# Side-chain swaps in a minibinder against odorant-binding protein 18a-7

A tyrosine near the end of the chain marks this site on odorant-binding protein 18a-7 from Drosophila willistoni. Hydrophobic side chains lie around it, flanked by an acidic helix and a basic loop. The binder is a helical, 93-residue miniprotein. All structures and outcomes here are computed predictions, so real binding may differ.

Target: MKLFYLLIVSILMFNFCRCTDNEHFEACKKNLKISEAELDSIPRKVSIGDLSTNYRCFAKCLNEPYFGKDGKIDPKLIDNEDLRAKYVTCKNQYDNVEDVTGCDYGAYIQMCVYQE

Starting binder: DKLAALAEELYDMIANGDLDPARLKALLDKILRVVQASMMRAHHTGQPEAYALLSEMNKIGKAMEKGVESGNKEEMMEMAERLEELSEEVAAL

Co-folded model of the target and the binder:
């Protein structure tokens, strides 16, 4: 009985975690009023100063699950090895950036991770 | 869908001998914008397989951008064919 209960709980927890990831992405879009068309229109090389405040805060919202207690990226929170390496590189480059809007750090990280 | 259609358009442009650098760069820029947005979506929605394919598409598209001025049709067609294949693999996920 305990084994079956543990299996059921494990299956539910796995599915719940997957739904939470997608729900977080959709919640960030909704709360910051970011459309899918807007996501497709972002220039490949753009200064974060040319990004709207709403988009910068969207980028922060997406990356909040990866923030440590100091409000900076904690690479241990990123499970994928290739992505973690990109986040480490970007963290080293932008951890000390001036954050005027409260959302600039997250925007710098987001744009850095998806550049070459 | 959208990415596959753009990749096919690029292949057709090159195959028809339309190698104008400005038109090629404009279409490649459009493709790479969609690839970048799709990489971001794939990452933040937990789709590592899609991310990997899109990352390869990003590398190929950038190599094509560097090669636009050289005008080697055979090399550009080979890269465009790979890009179209990857776009179809992404769509199949």

Each round makes one swap in the running best, initially the starting binder, and is judged against it.

## Round 1: Arg41Phe

Binder Arg41, in helix 2, forms salt bridges with target Glu36 and Asp40 and rests against Leu39. With phenylalanine in its place, the predicted outcome is a steep decline. No reliable pose emerges, so the new contacts are unknown. An uncharged ring is probably a poor partner for the acidic pair.

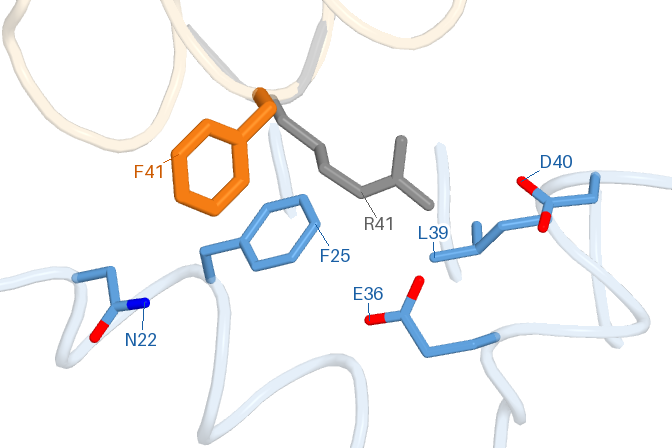
Arg41Phe near target Glu36, Leu39 and Asp40, with the old side chain gray, the new one orange and target residues blue. Throughout, dashed lines are the polar contacts of just the one model drawn; some don't hold up in repeat predictions, and the text doesn't count them.

## Round 2: Thr45Leu

Binder Thr45, in helix 2, leans on target Phe25. The Thr45Leu variant is a drop, predicted to bind worse. Leucine keeps that contact and reaches target Asn22, perhaps bringing too much hydrophobic bulk to a polar edge.

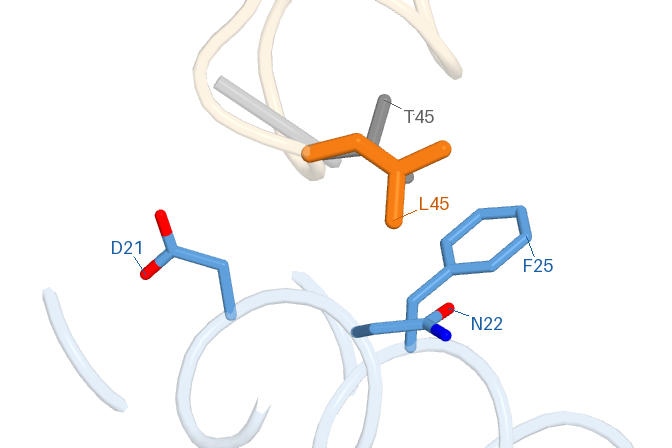
Thr45Leu near target Asn22 and Phe25.

## Round 3: Arg41Ser

Serine now replaces binder Arg41, the partner of target Glu36, Asp40 and Leu39. Honestly, the mutant looks like a step backward in the prediction. Its pose is again too uncertain to read. Both a large and a small neutral residue fare poorly, suggesting that charge matters here.

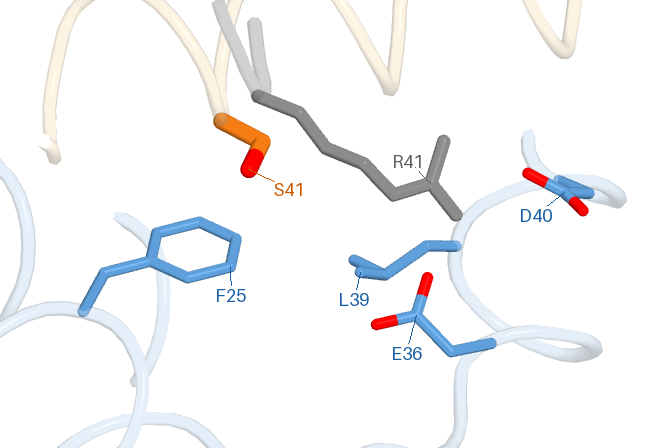
Arg41Ser near target Glu36, Leu39 and Asp40.

## Round 4: Gln36Arg

Binder Gln36, in helix 2, lies against target Tyr114 and is swapped for arginine. The predicted outcome is an improvement, and Arg36 joins the running best.

Arginine keeps the tyrosine contact, touches target Ile42 and hydrogen-bonds to the backbone of Ile42 and Pro43. Binder Arg33 gains a bond to the backbone of target Ser41. This grip on the loop may outweigh the losses: binder Met40 leaves target Phe25 and Leu39, and binder Arg41 releases target Asp40.

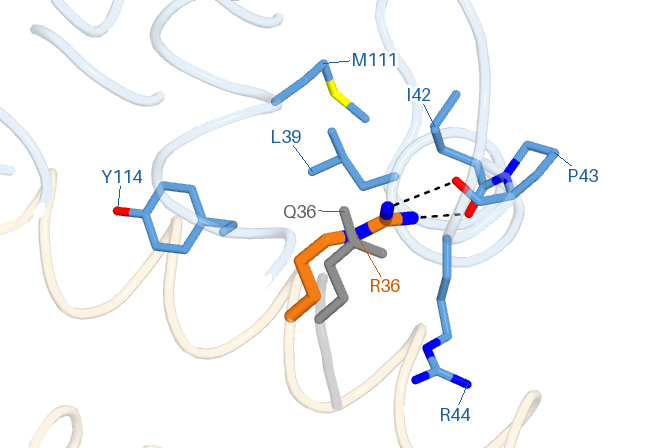
Gln36Arg near target Ile42, Pro43 and Tyr114.

## Round 5: Val34His

Binder Val34, in helix 2, touches target Asp40. The Val34His variant brings no predicted gain or loss and is set aside. Histidine adds a hydrogen bond to Asp40, but binder Lys2 loses its salt bridge to the same residue, so the changes may cancel.

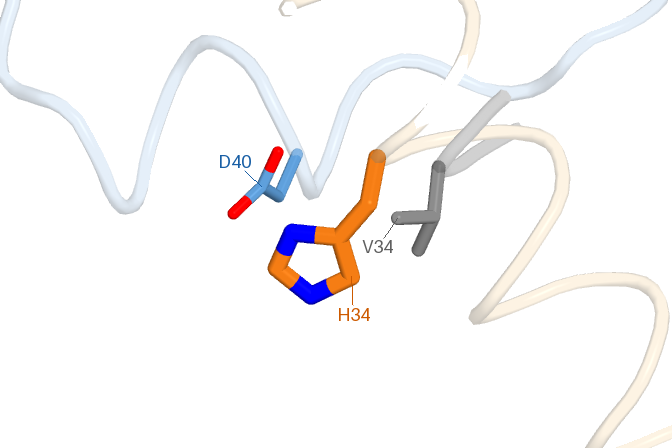
Val34His beside target Asp40.

## Round 6: Met40Ile

Binder Met40, in helix 2, sits against target Tyr114. The Met40Ile mutant looks like an improvement in the prediction and becomes the running best. Isoleucine keeps the same partner, while binder His44 loses a hydrogen bond to target Gln110. The contacts do not explain the gain, though a stiffer hydrophobic side chain may cost less to hold in place.

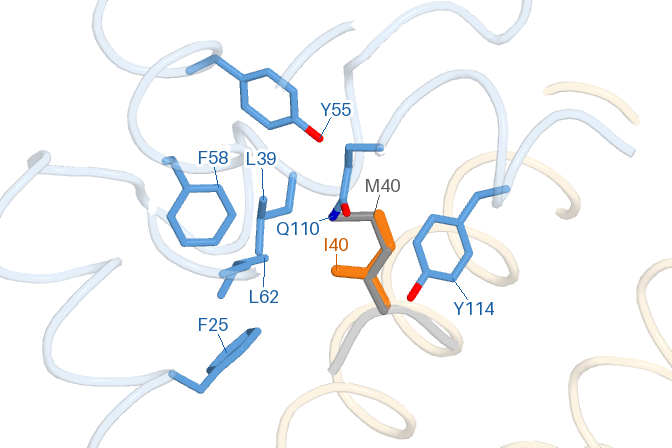
Met40Ile near target Phe25, Leu62 and Tyr114.

## Round 7: His44Asn

Binder His44, in helix 2, nestles against target Phe25, Leu62 and Tyr66, hydrogen-bonding to Tyr114 and the Leu62 backbone. It is swapped for asparagine, and predicted binding declines. Asparagine still touches Phe25 and Leu62 but loses Tyr66 and the hydrogen bonds. Its smaller amide apparently cannot substitute for the ring.

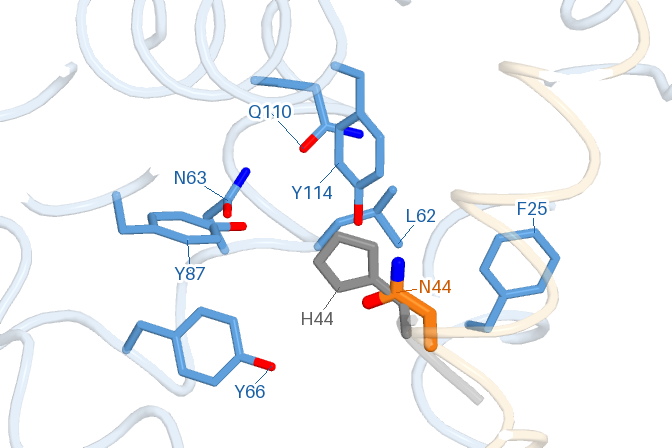
His44Asn among target Phe25, Leu62, Tyr66 and Tyr114.

## Round 8: His44Val

Valine takes the same binder position, where histidine both packs and hydrogen-bonds among the target's aromatic rings. This variant is a drop, predicted to bind far worse. Like asparagine, it keeps only target Phe25 and Leu62. Binder His43 and Tyr51 find new hydrogen bonds, but these seem unable to compensate for a short side chain with no polar atoms.

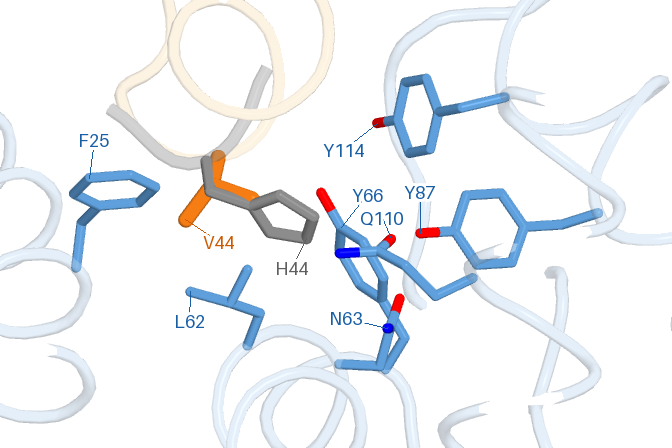
His44Val among target Phe25, Leu62, Tyr66 and Tyr114.

## Round 9: Asn58Gln

Binder Asn58, in helix 3, only grazes target Glu116. The Asn58Gln mutant looks like a step forward in the prediction and is carried on. Glutamine settles against Glu116 and hydrogen-bonds to the backbone of target Tyr114, whose contacts now also include binder Tyr51. One extra methylene probably brings the amide within reach.

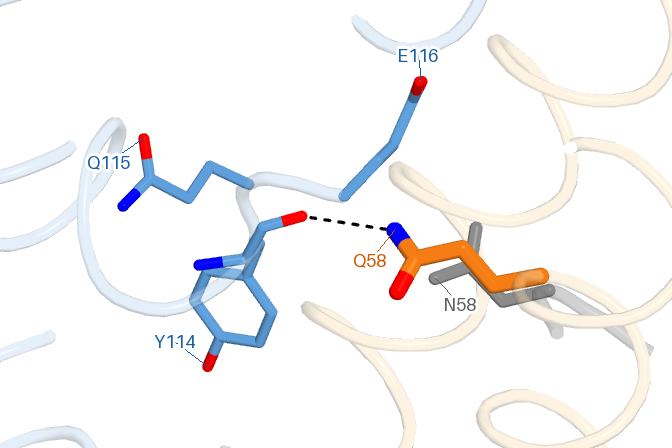
Asn58Gln near target Tyr114, Gln115 and Glu116.

## Round 10: Leu53Lys

Binder Leu53, in helix 3, has no lasting contact with the target. It is swapped for lysine, with no change in predicted binding, so leucine stays. Lysine finds no regular partner either, as expected away from the interface.

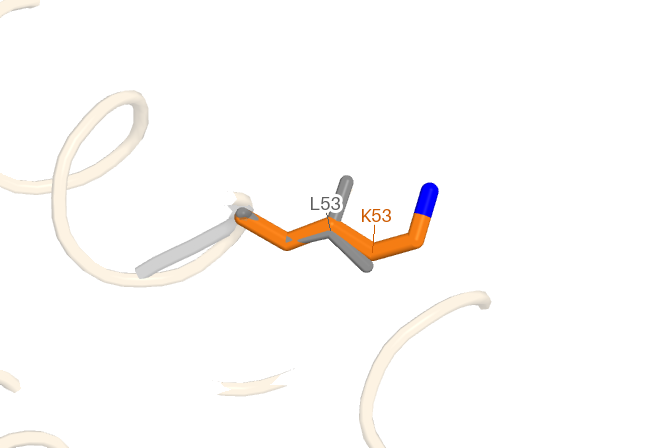
Leu53Lys, with no target residue near enough to draw.

## Round 11: Pro48Met

Binder Pro48, in helix 3, just brushes target Asn80. The Pro48Met variant offers no predicted gain or loss and is not kept. Methionine lies against target Asn80 and Leu83, but binder His44 and Gln58 lose their hydrogen bonds to target Tyr114. Gains at the rim may be offset at the center.

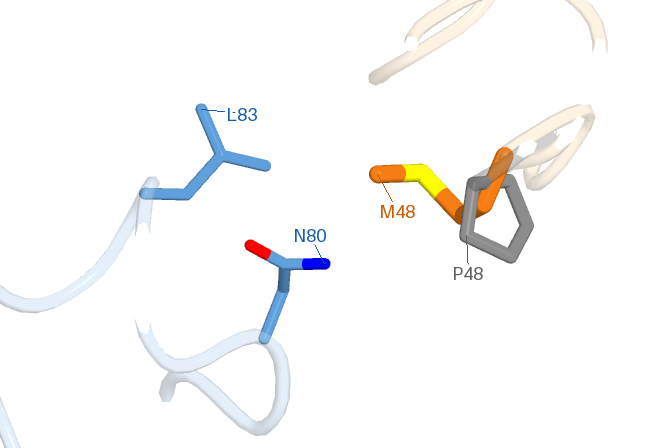
Pro48Met near target Asn80 and Leu83.

## Round 12: Glu65Asp

Binder Glu65, in helix 3, pairs with target Arg44 and lies near the like-charged Glu116. Honestly, the Glu65Asp mutant looks like a wash in the prediction, and glutamate stays. Aspartate keeps the salt bridge and avoids Glu116, while binder Lys62 trades its salt bridge with that residue for a backbone hydrogen bond. The shorter acid seems sufficient in this arrangement.

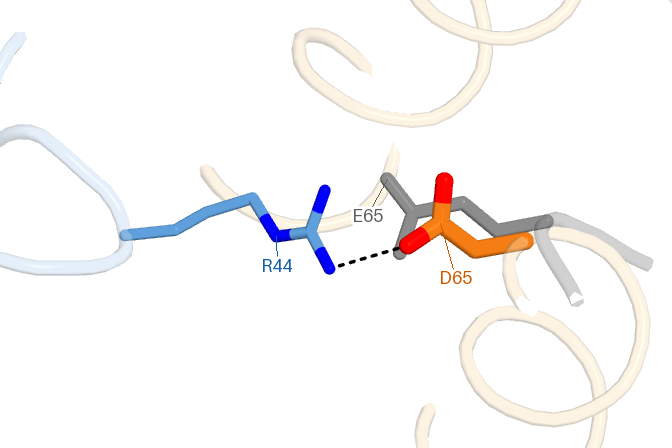
Glu65Asp beside target Arg44.

## Round 13: Met39Ile

Binder Met39, in helix 2, rests on target Tyr114 and is swapped for isoleucine. Predicted binding is essentially unchanged, so methionine remains. Isoleucine covers the same tyrosine, although binder Tyr51 and Gln58 lose their contacts with it. Either hydrophobic shape appears acceptable here.

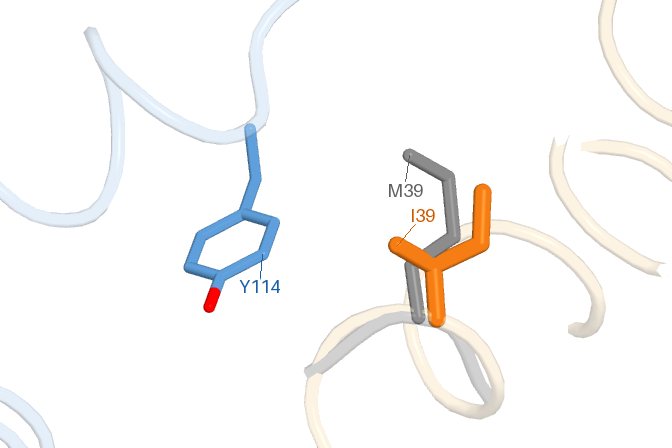
Met39Ile beside target Tyr114.

## Round 14: Arg36Ala

Binder Arg36 hydrogen-bonds to the backbone of target Ile42 and Pro43 and touches Ile42 and Tyr114. The Arg36Ala variant is a keeper, predicted to bind better, and becomes the running best.

Alanine retains only Tyr114, but binder Arg33, Ala37 and Ile40 gain contacts with target Ser41, Asp40 and Phe25, respectively. Arginine may have beaten glutamine through its backbone bonds, while alanine may do better still by letting the helix sit closer. It is tested only with Ile40 and Gln58 present.

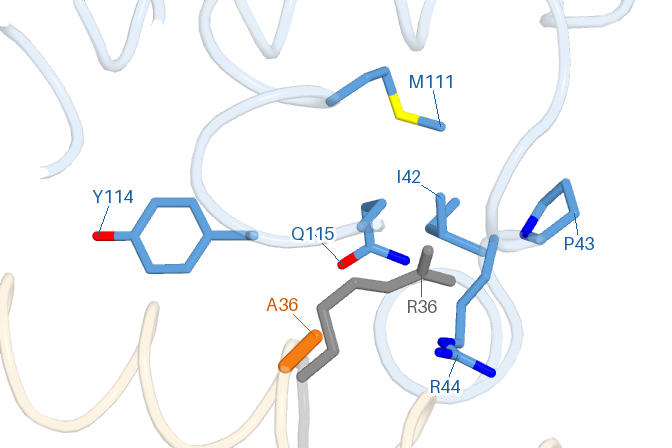
Arg36Ala near target Ile42, Pro43 and Tyr114.

## Round 15: His43Met

Binder His43, in helix 2, hydrogen-bonds to target Tyr66 and touches Leu83. The His43Met mutant looks like a long step backward in the prediction. Methionine reaches target Leu83 and Val113 but loses the hydrogen bond, and binder Arg33 slips off target Ser41, Ile42 and Pro43. The polar ring may help position the whole helix.

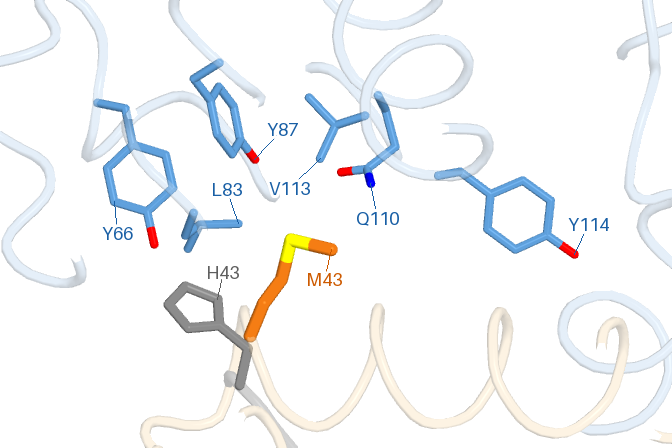
His43Met near target Tyr66, Leu83 and Val113.

## Round 16: Glu65Asp

In the current running best, binder Glu65 forms salt bridges with both target Arg44 and Lys45. It is again swapped for aspartate, and the predicted outcome is a decline. Only the Lys45 bridge survives, and binder Tyr51 loses target Asn80, Asp82 and Leu83. Aspartate sufficed with Arg44 as the sole partner in round 12, but seems too short to serve both.

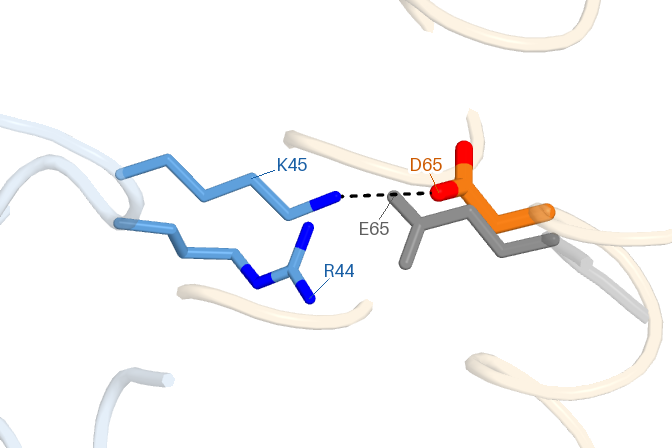
Glu65Asp near target Arg44 and Lys45.

## Round 17: Asp29His

Binder Asp29, in helix 2, forms a salt bridge with target Arg44. The Asp29His variant is a drop, predicted to bind far worse. Histidine touches Arg44 and hydrogen-bonds to it, while binder Arg33 loses that residue and its bond to the target Ser41 backbone. A largely neutral ring is probably no substitute for the negative charge.

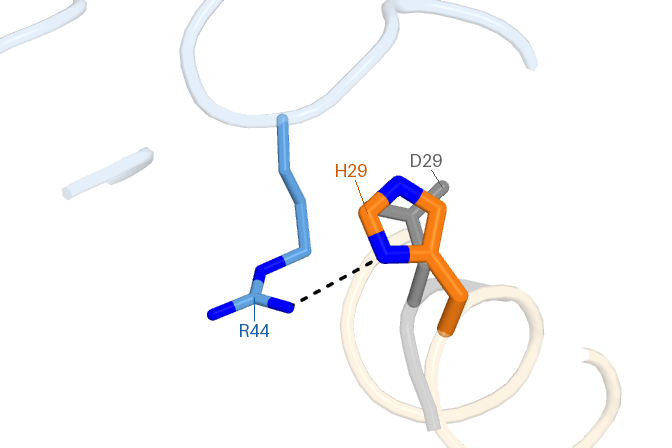
Asp29His beside target Arg44.

## Round 18: Arg41Lys

Binder Arg41 now bridges target Glu36 and Asp40 while lying against Phe25 and Leu39. The Arg41Lys mutant looks like a step backward in the prediction. Lysine holds Glu36 and Phe25 but loses Asp40 and Leu39. Charge alone seems insufficient, and arginine's broad guanidinium group is likely better at spanning the acids.

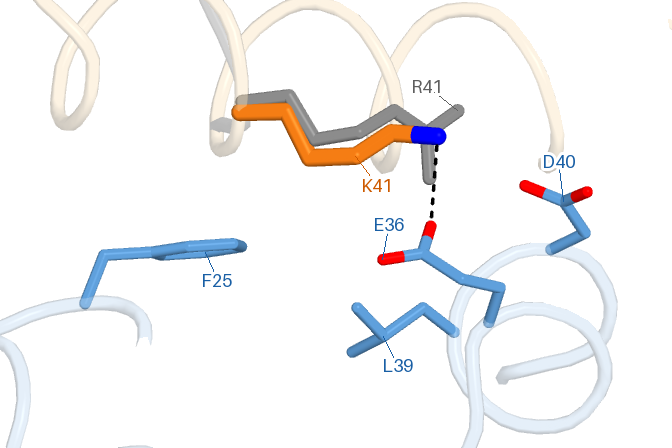
Arg41Lys near target Phe25, Glu36, Leu39 and Asp40.

## What this target wants

The overall best is the design from round 14, carrying Gln36Ala (by way of arginine), Met40Ile and Asn58Gln. Its modelled interface is confident, and it is predicted to bind far better than the start.

Final binder: DKLAALAEELYDMIANGDLDPARLKALLDKILRVVAASMIRAHHTGQPEAYALLSEMQKIGKAMEKGVESGNKEEMMEMAERLEELSEEVAAL

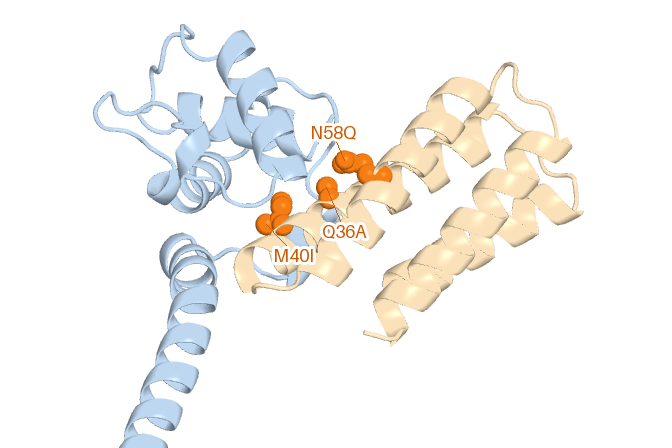
The final complex, with the target pale blue, the binder pale orange and side chains that differ from the start as orange spheres.

At the center, the predictions favor nonpolar helix 2 residues against target Tyr114: a small alanine at binder position 36, methionine or isoleucine at 39, and isoleucine at 40, which also reaches target Phe25. They favor histidine at binder 43, bonded to target Tyr66, and at 44, against target Phe25 and Leu62. From helix 3, binder Gln58 has the length to bond with the target Tyr114 backbone and Lys86.

On the flanks, the predictions favor complementary charges with enough reach. Binder Arg41 spans target Glu36 and Asp40, binder Asp29 pairs with target Arg44, and binder Glu65 serves both Arg44 and Lys45. Binder Arg33 along the target loop and binder Tyr51 near target Asp82 also contribute contacts, though neither is swapped.

The predictions argue against neutralizing binder positions 29 or 41, using shorter charged residues at 41 or 65, replacing either histidine, or placing leucine at 45. Extra contacts at 34 and 48 bring no predicted benefit, so a swap is best judged by how the whole interface responds.